# Mutating an antibody Fv against RlpA

The target was the endolytic peptidoglycan transglycosylase RlpA from Gammaproteobacteria.

Target sequence: MLKISLRGLLFSIFCASSSFVYAAEEGIASYYSDVFQGKKTASGSVYDRNKLTGAHKKIPFGTKVKITDLKNNKSVIVTITDRGPYSKKRIVDLSYAAAKEIDLIKAGISKVKLEIIE

Starting Fv, numbered sequentially along each chain: VH: EVQLQQSGPELVKPGASVKISCKASGYDITEGFMNWVKQSHGKNLEWIGLILPNKDLIRYNQKFKGKATLTVDKSSRTAYMELLSLTSEDSAVYYCARALDYRDGMDVWGAGTTVTVSS VL: DIQMTQTTSSLSASLGDRVTISCRASQDVSEFLHWYQQKPDGTVNLLIFYAKFLESGVPSRFSGSGSGTDYSLTISNLEQEDIATYFCQQSYNLPMTFGGGTKLEIK

Predicted starting complex, target first:
């Protein structure tokens, strides 16, 4: 649905990282409970807490997104493999490994910025 | 409007079993977590367990393993809880309650089903 | 199991008052903490989820706060319809657990 080329620059600004930011969403992130370990996701893949994956309501499976915690500015890139969360405030659920990379495990929930990168 | 309609009160003898129903309307029962909660003496709430039919996921509070069995009949959009080997300690009000995700708040509750176990 | 403690079991207040109900978890629940109102007729409504977010349709005089192990529900400008028992509940770990409830009465 959001088909924005990584090579398209919306602001005509060249970043040192060579990343292009063109679709952003803000909301609450959380992470999968271990009760889901080994269960099939909506994409048909099996949830593995050690992989860098995420769930989103609409972003196509296989899409890479950057999740930045707005409290600590840490970020992680995940592959969308699952649908949901259908929660009222959450926009993304991260795998355990992804959540650990941005210190989300202890926090449980945090406000994040989600950016599609591929 | 999302609603959960529970079956009516039950008066049962010790040793019997009872099956409580919870019919969902206004949403697809297979896409949410159905929780069951016991309220004793009009006070204490205890989580019994949850079921997510689409993933064949059922989890019980250890205290209720062997006591409660949770099922869903998808065609009738009805969740069930069966209580086995009833004793006076099972006399309570039992609620079904939906959450969109198991870590969410339970945003829709049934009206409760009173179970009275008398000798 | 995570034990949820509401040390005040009963609270009496006047219309228009500001009341605060406390909830303490036996371990960090990371704001996976929800508040429910149970009316005298047994009707249960979600008020606050994730410690501080108002459920749709809940009056703004209700607010939630806290983190870690200590959480609070505040009701400002108390109204007659607020007569109820209030429960906290954690969803951080299974089994989910509830506080013992705080019964609010109006003088």
């Amino acid at each position: 649905m959001l088909k924005i080329s990584l090579r398209g620059l919306l602001f005509s600004i060249f970043c040192a990282s060579s990343s292009f930011v063109y679709a952003a969403e803000e909301g609450i992130a959380s992470y999968y409970s271990d009760v889901f370990q080994g269960k099939k996701t909506a994409s048909g893949s099996v949830y593995d807490r050690n992989k860098l994956t995420g769930a989103h309501k609409k972003i196509p499976f296989g899409t890479k997104v950057k999740i930045t915690d707005l409290k600590n500015n840490k970020s992680v890139i995940v592959t969308i493999t699952d649908r949901g969360p259908y929660s009222k405030k959450r926009i993304v659920d991260l795998s355990y490994a992804a959540a650990k990379e941005i210190d989300l495990i202890k926090a449980g929930i945090s406000k994040v910025k989600l950016e599609i990168i591929e | 409007e999302v609603q959960l309609q529970q079956s009516g009160p039950e008066l049962v003898k010790p040793g019997a079993s009872v099956k409580i129903s919870c019919k969902a309307s206004g949403y697809d029962i297979t896409e949410g977590f159905m929780n069951w909660v016991k309220q004793s003496h009009g006070k204490n709430l205890e989580w019994i367990g949850l079921i997510l039919p689409n993933k064949d996921l059922i989890r019980y509070n250890q205290k209720f393993k062997g006591k409660a069995t949770l099922t869903v009949d998808k065609s009738s959009r009805t969740a069930y809880m069966e209580l086995l080997s009833l004793t006076s300690e099972d006399s309570a009000v039992y609620y079904c309650a939906r959450a969109l995700d198991y870590r969410d708040g339970m945003d829709v509750w049934g009206a409760g089903t009173t179970v009275t176990v008398s000798s | 199991d995570i034990q949820m403690t509401q040390t005040t079991s009963s609270l009496s207040a006047s219309l228009g008052d500001r009341v605060t109900i406390s909830c303490r978890a036996s371990q960090d629940v990371s704001e996976f903490l929800h508040w429910y109102q149970q009316k005298p007729d047994g009707t249960v409504n979600l008020l606050i989820f994730y410690a501080k977010f108002l459920e749709s349709g809940v009056p703004s005089r209700f607010s939630g706060s806290g983190s870690g192990t200590d959480y609070s529900l505040t009701i400002s400008n108390l109204e007659q319809e607020d007569i109820a028992t209030y429960f906290c509940q954690q969803s951080y770990n299974l089994p989910m657990t509830f506080g013992g409830g705080t019964k609010l009465e109006i003088k």

All structures and effects described here were predicted by computation and judged at the modelled interface, not measured.

## Step 1: heavy L57D, light S30V/F53Y/L94V

Heavy L57D with light S30V/F53Y/L94V ranked worse than the starting design, which remained the parent. Heavy Leu57 had rested against target Phe36, light Ser30 had hydrogen-bonded to the backbone of target Lys106, light Phe53 had lain against target Lys89, and light Leu94 had grazed target Val35. The variant could not be placed reliably, and no single mutation could be blamed.

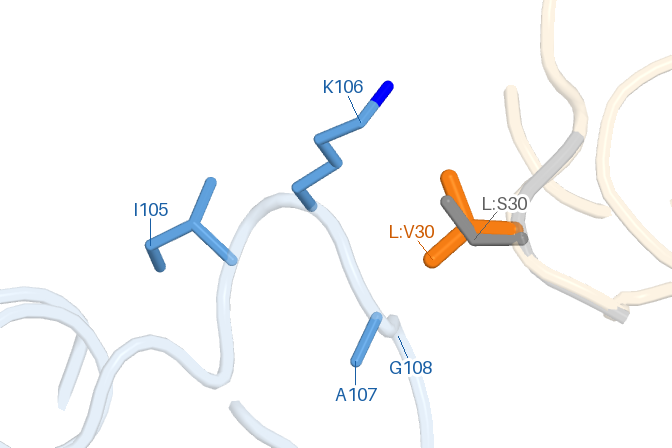
Light S30V overlaid on the parent's pose near target Ile105 to Gly108, with the old side chain gray, the new one orange and target residues blue. Each close-up shows one of several predicted models, with close polar atoms joined by dashes; some don't hold up in repeat predictions, and the text doesn't count them.

## Step 2: heavy K55Y/L57Y/L100F, light L94T

Predicted binding was weaker with heavy K55Y/L57Y/L100F and light L94T, and the set was dropped. In the parent, heavy Lys55 hydrogen-bonded to the backbone of target Lys40, and heavy Leu100 sat against target Tyr86 and Lys88. Three new aromatic rings may have crowded the interface, though the variant's pose was too uncertain to tell.

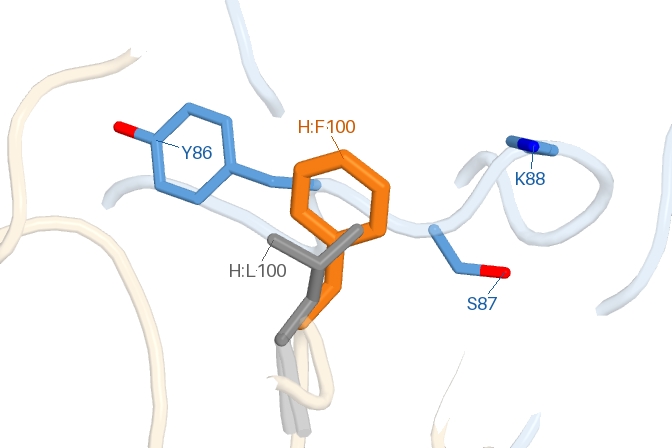
Heavy L100F beside target Tyr86, Ser87 and Lys88.

## Step 3: heavy D104K

Heavy D104K caused a large predicted loss and was discarded. Asp104, in CDR-H3, had made a hydrogen bond to target Ser87 and a salt bridge to target Arg90. No dependable pose emerged, but lysine probably replaced that attraction with repulsion from the target's basic stretch of Lys88, Lys89 and Arg90.

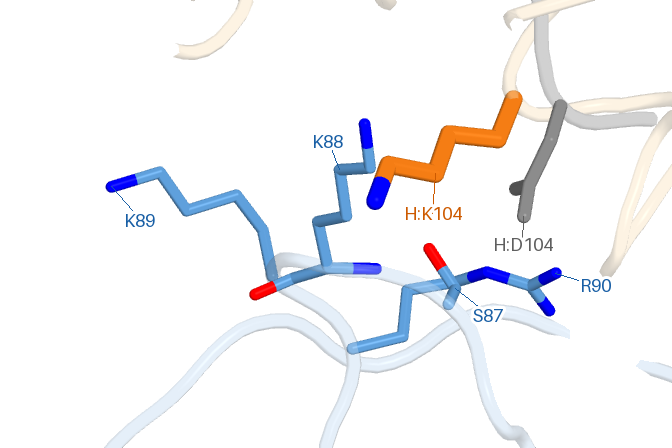
Heavy D104K overlaid on the parent's pose, with target Ser87 to Arg90.

## Step 4: heavy Y102K

The heavy Y102K variant was predicted to bind more weakly and was not kept. Heavy Tyr102 had leaned on target Ser33 and hydrogen-bonded to it. The new contacts were unresolved, but a flexible, charged chain was plausibly a poor substitute for the broad ring.

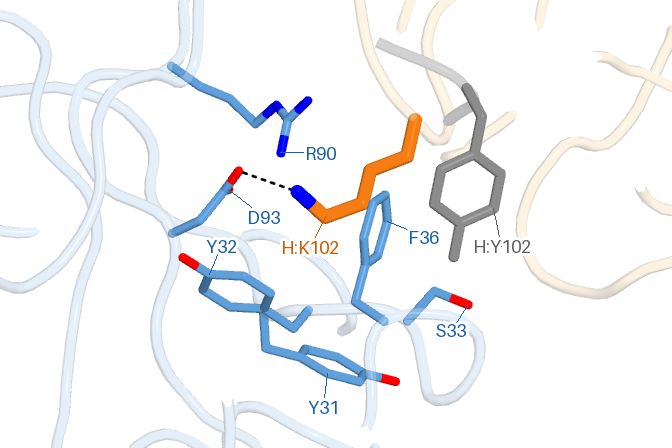
Heavy Y102K among target Tyr31, Ser33, Phe36 and Arg90.

## Step 5: light F49N

Light F49N ranked worse, leaving the parent unchanged. This framework phenylalanine had lain against target Lys88 and Lys89. Lysine's long hydrocarbon stem can pack against a ring, and the small, polar asparagine probably offered less surface, although its placement was uncertain.

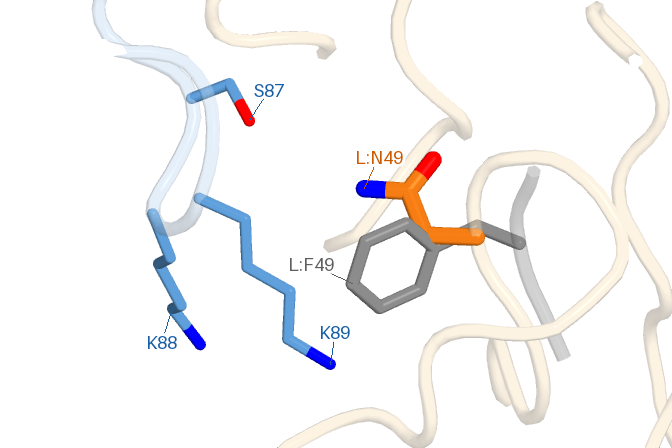
Light F49N near target Ser87, Lys88 and Lys89.

## Step 6: heavy R59L/L100N, light Y50W/F53P

Together, heavy R59L/L100N and light Y50W/F53P were predicted to diminish binding and were set aside. Light Tyr50 had hydrogen-bonded to target Ser87 and Arg90 and touched target Ile109, whereas heavy Arg59 had only brushed target Val35. Losing the tyrosine hydroxyl, or the packing of heavy Leu100 and light Phe53, could have mattered, but the variant gave no trustworthy pose.

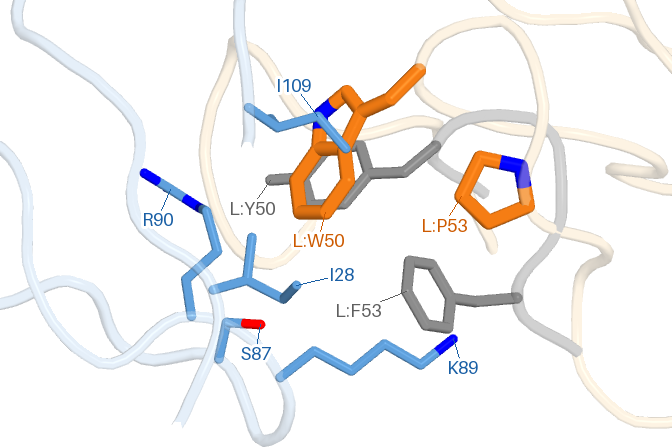
Light Y50W/F53P with target Ser87, Lys89, Arg90 and Ile109.

## Step 7: heavy R103Y

Heavy R103Y ranked far better and became the parent. The arginine had only skimmed target Ser30 and Tyr31. Tyrosine also made light contact, but extended it to target Tyr32, Ser33 and Arg90, while the backbone of heavy Asp56 gained a hydrogen bond to target Lys39. These modest changes hardly explained so large a gain; removing a positive charge near target Arg90 may have contributed.

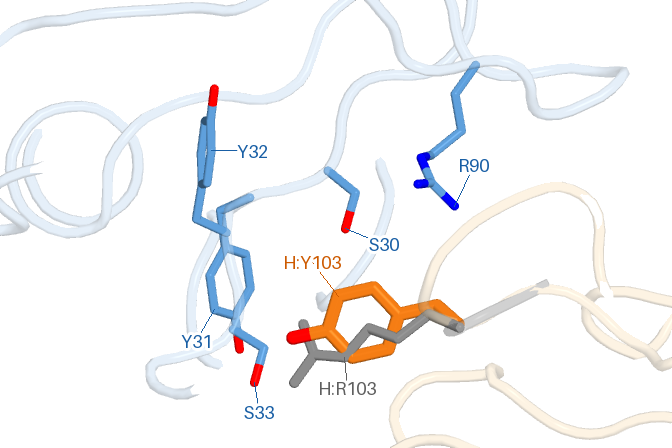
Heavy R103Y beside target Ser30 to Ser33 and Arg90.

## Step 8: heavy L100K

With heavy L100K, predicted binding was far weaker, so leucine stayed. It had rested against target Lys88, and a lysine there would presumably have brought two positive charges together. The modelled complex was too uncertain to confirm this.

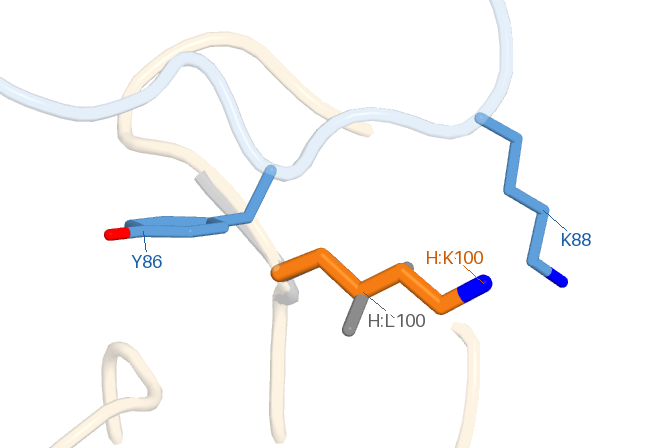
Heavy L100K overlaid on the parent's pose, with target Tyr86 and Lys88.

## Step 9: heavy L57F/Y102E/D104E, light Y92T

A large predicted loss followed heavy L57F/Y102E/D104E with light Y92T, and none was retained. Heavy Leu57 and Tyr102 had both covered target Val35 and Phe36, heavy Asp104 had paired with target Arg90, and light Tyr92 had made only glancing contacts. The variant had no reliable placement. Glutamate at heavy 102 may have suited the hydrophobic patch poorly, but its effect was not isolated.

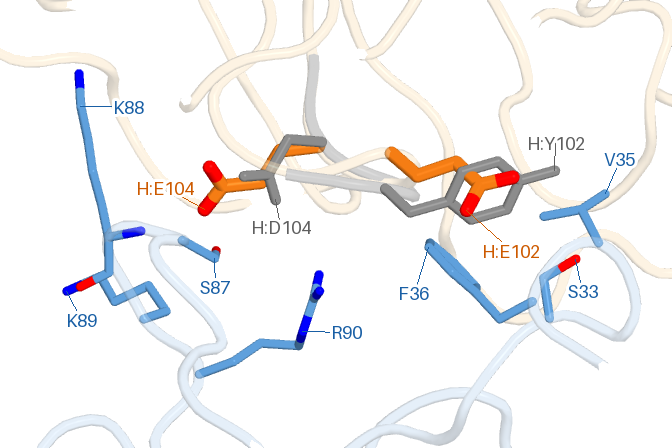
Heavy Y102E/D104E overlaid on the parent's pose, with target Ser33, Val35, Phe36, Ser87 and Arg90.

## Step 10: heavy L52F

Heavy L52F was predicted to boost binding and was carried forward. The leucine, in CDR-H2, had just reached target Phe36, and the phenylalanine made no persistent target contact. The contacts therefore did not explain the gain.

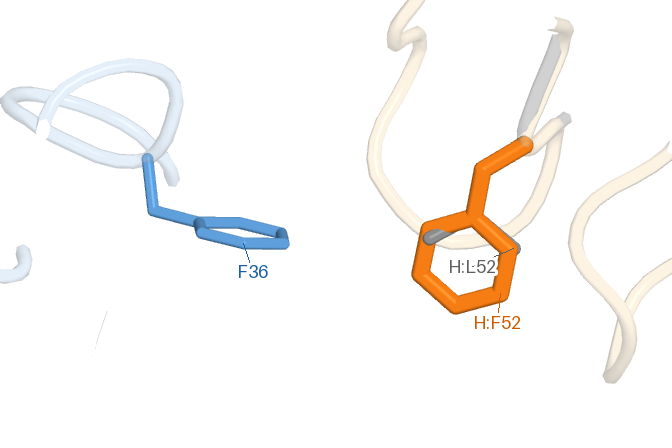
Heavy L52F near target Phe36.

## Step 11: light E55R

Light E55R ranked far worse and was rejected. The glutamate had formed a salt bridge with target Lys88, while arginine found no stable partner. Heavy Leu100 also shifted from target Lys88 to Tyr86, and the backbone of heavy Tyr102 lost its hydrogen bond to target Arg90. New contacts, including light Phe32 against target Tyr31, apparently could not offset the charge reversal.

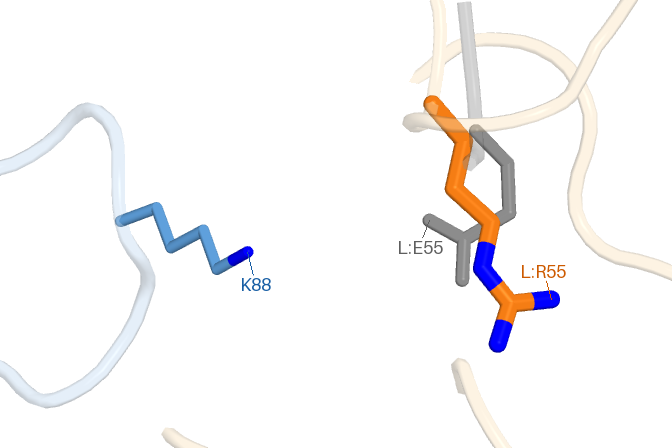
Light E55R beside target Lys88.

## Step 12: heavy E31I

Heavy E31I left predicted binding about the same and was not adopted. Neither side chain at this CDR-H1 position held a target contact. Elsewhere, heavy Phe52 met target Phe36 and light Asp28 formed a salt bridge with target Lys106, without a clear benefit.

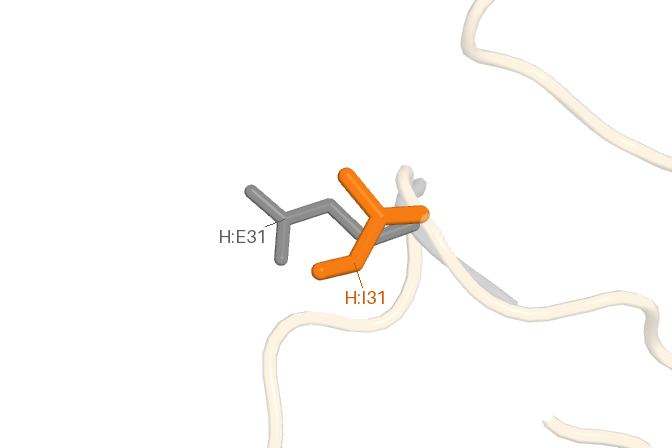
Heavy E31I, with no target residue close enough to draw.

## Step 13: heavy L57E

The heavy L57E variant was predicted to bind far more weakly, and the parent stood. Leucine had covered target Val35 and Phe36. Although the new pose was unresolved, burying a carboxylate against these nonpolar residues would likely be costly, consistent with the loss when step 1 included aspartate here.

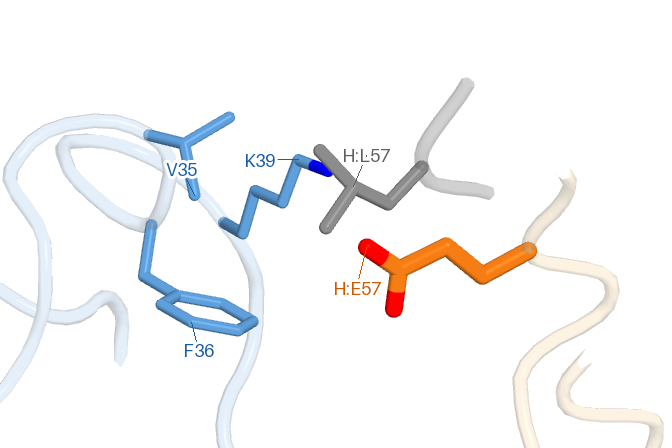
Heavy L57E with target Val35, Phe36 and Lys39.

## Step 14: heavy F33L/P53L/Y102F, light E31N

Predicted binding was stronger with heavy F33L/P53L/Y102F and light E31N, and all four entered the parent. Heavy Phe102 preserved the packing against target Ser33, Val35 and Phe36 and the backbone hydrogen bond to target Arg90, suggesting that the hydroxyl was dispensable. Heavy position 33 lost contact with target Phe36, and heavy 53 had no lasting contact before or after. Light position 31 exchanged packing against target Ile109 for a hydrogen bond to the backbone of target Ala107.

Elsewhere, light Asp28 paired with target Lys106, light Ser30 bonded to the backbone of target Ile105, and heavy Leu57 reached target Lys39. Heavy Lys55 lost its bond to target Lys40, and heavy Asp101 its salt bridge to target Arg90. The gain could be credited only to the set.

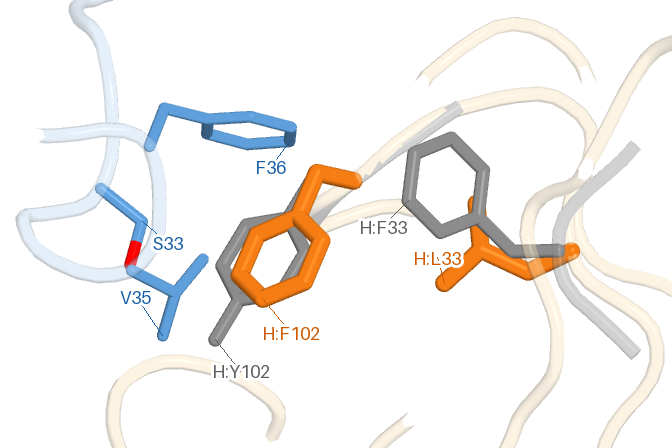
Heavy F33L/Y102F near target Ser33, Val35 and Phe36.

## Step 15: light Y92K

Light Y92K ranked about level with the parent, which kept its tyrosine. The hydrogen bond to target Tyr31 disappeared, and lysine made no consistent contact. Light Phe53 lost touch with target Ile109, while light Phe32 settled against target Tyr31, perhaps compensating.

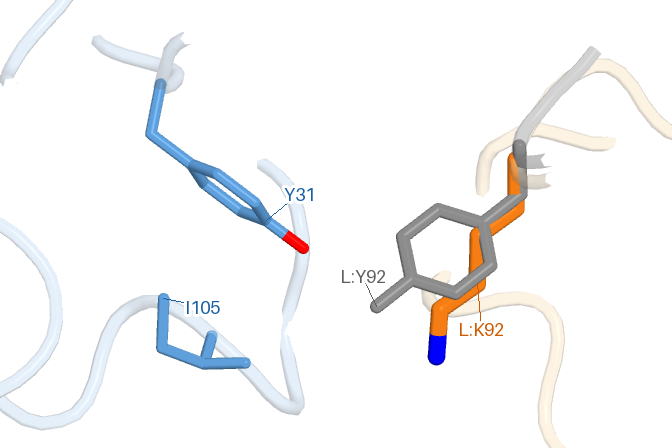
Light Y92K near target Tyr31 and Ile105.

## Step 16: heavy F52H/F102L/Y103R, light S30A

Heavy F52H/F102L/Y103R with light S30A was predicted to diminish binding sharply and was dropped. Heavy Leu102 retained only the contact with target Phe36, and light Ala30 could not hydrogen-bond to the backbone of target Ile105 and Lys106 as serine had. Heavy Arg103 bonded to the target backbone at Tyr31 instead of Ser33, and heavy 52 still had no regular partner. The lost ring contacts, lost hydroxyl and restored positive charge could each have contributed.

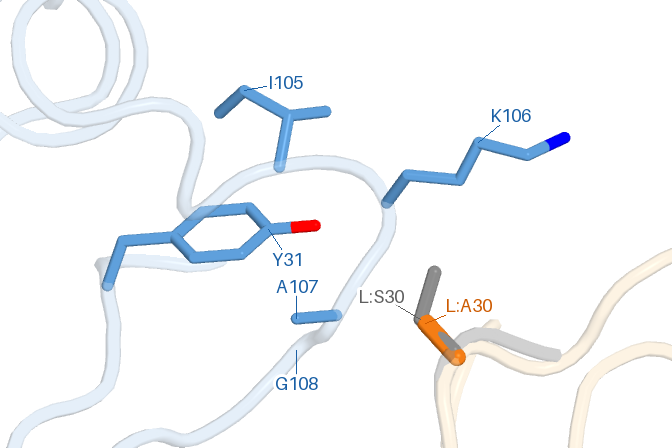
Light S30A with target Tyr31 and Ile105 to Gly108.

## Step 17: heavy F52V/L57V/L100H, light F32I

Heavy F52V/L57V/L100H with light F32I ranked far worse and was not kept. Heavy Val57 touched target Val35 and Phe36 rather than Phe36 and Lys39, while heavy 52 remained without a firm contact. Heavy position 100 moved from target Lys88 to Ser87, and light 32 kept target Gly108 but lost Ile109. Salt bridges from heavy Asp107 to target Lys88 and light Asp28 to target Lys106 vanished, as did light Tyr50's bond to target Ser87, suggesting widespread loosening.

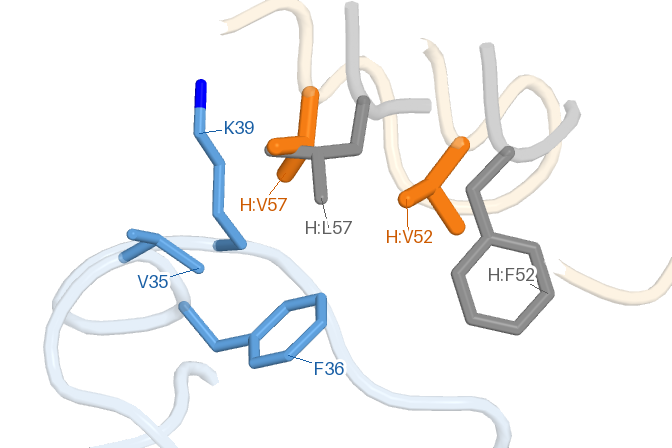
Heavy F52V/L57V near target Val35, Phe36 and Lys39.

## The final design and what the target wants

The best design came from step 14 and carried heavy F33L/L52F/P53L/Y102F/R103Y and light E31N. It ranked far better than the start, and its interface was predicted with confidence.

Final sequence: VH: EVQLQQSGPELVKPGASVKISCKASGYDITEGLMNWVKQSHGKNLEWIGLIFLNKDLIRYNQKFKGKATLTVDKSSRTAYMELLSLTSEDSAVYYCARALDFYDGMDVWGAGTTVTVSS VL: DIQMTQTTSSLSASLGDRVTISCRASQDVSNFLHWYQQKPDGTVNLLIFYAKFLESGVPSRFSGSGSGTDYSLTISNLEQEDIATYFCQQSYNLPMTFGGGTKLEIK

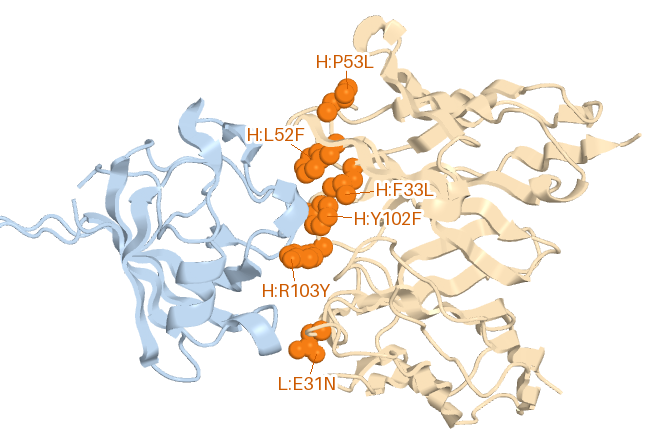
The whole final complex, with the target pale blue, the binder pale orange and side chains that differ from the start as orange spheres.

The predictions favored acidic and nonpolar partners for the target's Ser87 to Arg90 loop. Heavy Asp104 paired with target Arg90, and light Glu55 and heavy Asp107 with target Lys88. Heavy Leu100 and light Phe49, Tyr50 and Phe53 supplied packing along the loop's long basic side chains.

Around target Ser33, Val35 and Phe36, the models favored uncharged surface: leucine at heavy 57, an aromatic ring at heavy 102 and tyrosine at heavy 103, the only single mutation to bring a large predicted gain. Phenylalanine at heavy 52 also helped, for unclear reasons. Along target Ile105 to Ile109, the preferred design used light Ser30 and Asn31 to bond to the backbone, light Asp28 for a salt bridge and light Phe32 for packing, though none was tested alone.

Heavy 31 and light 92 tolerated the one substitution each received. The predictions argued against positive charge at heavy 100, 102, 103 or 104 or light 55, against an acid at heavy 57, and against trading the ring at light 49 for a small polar side chain.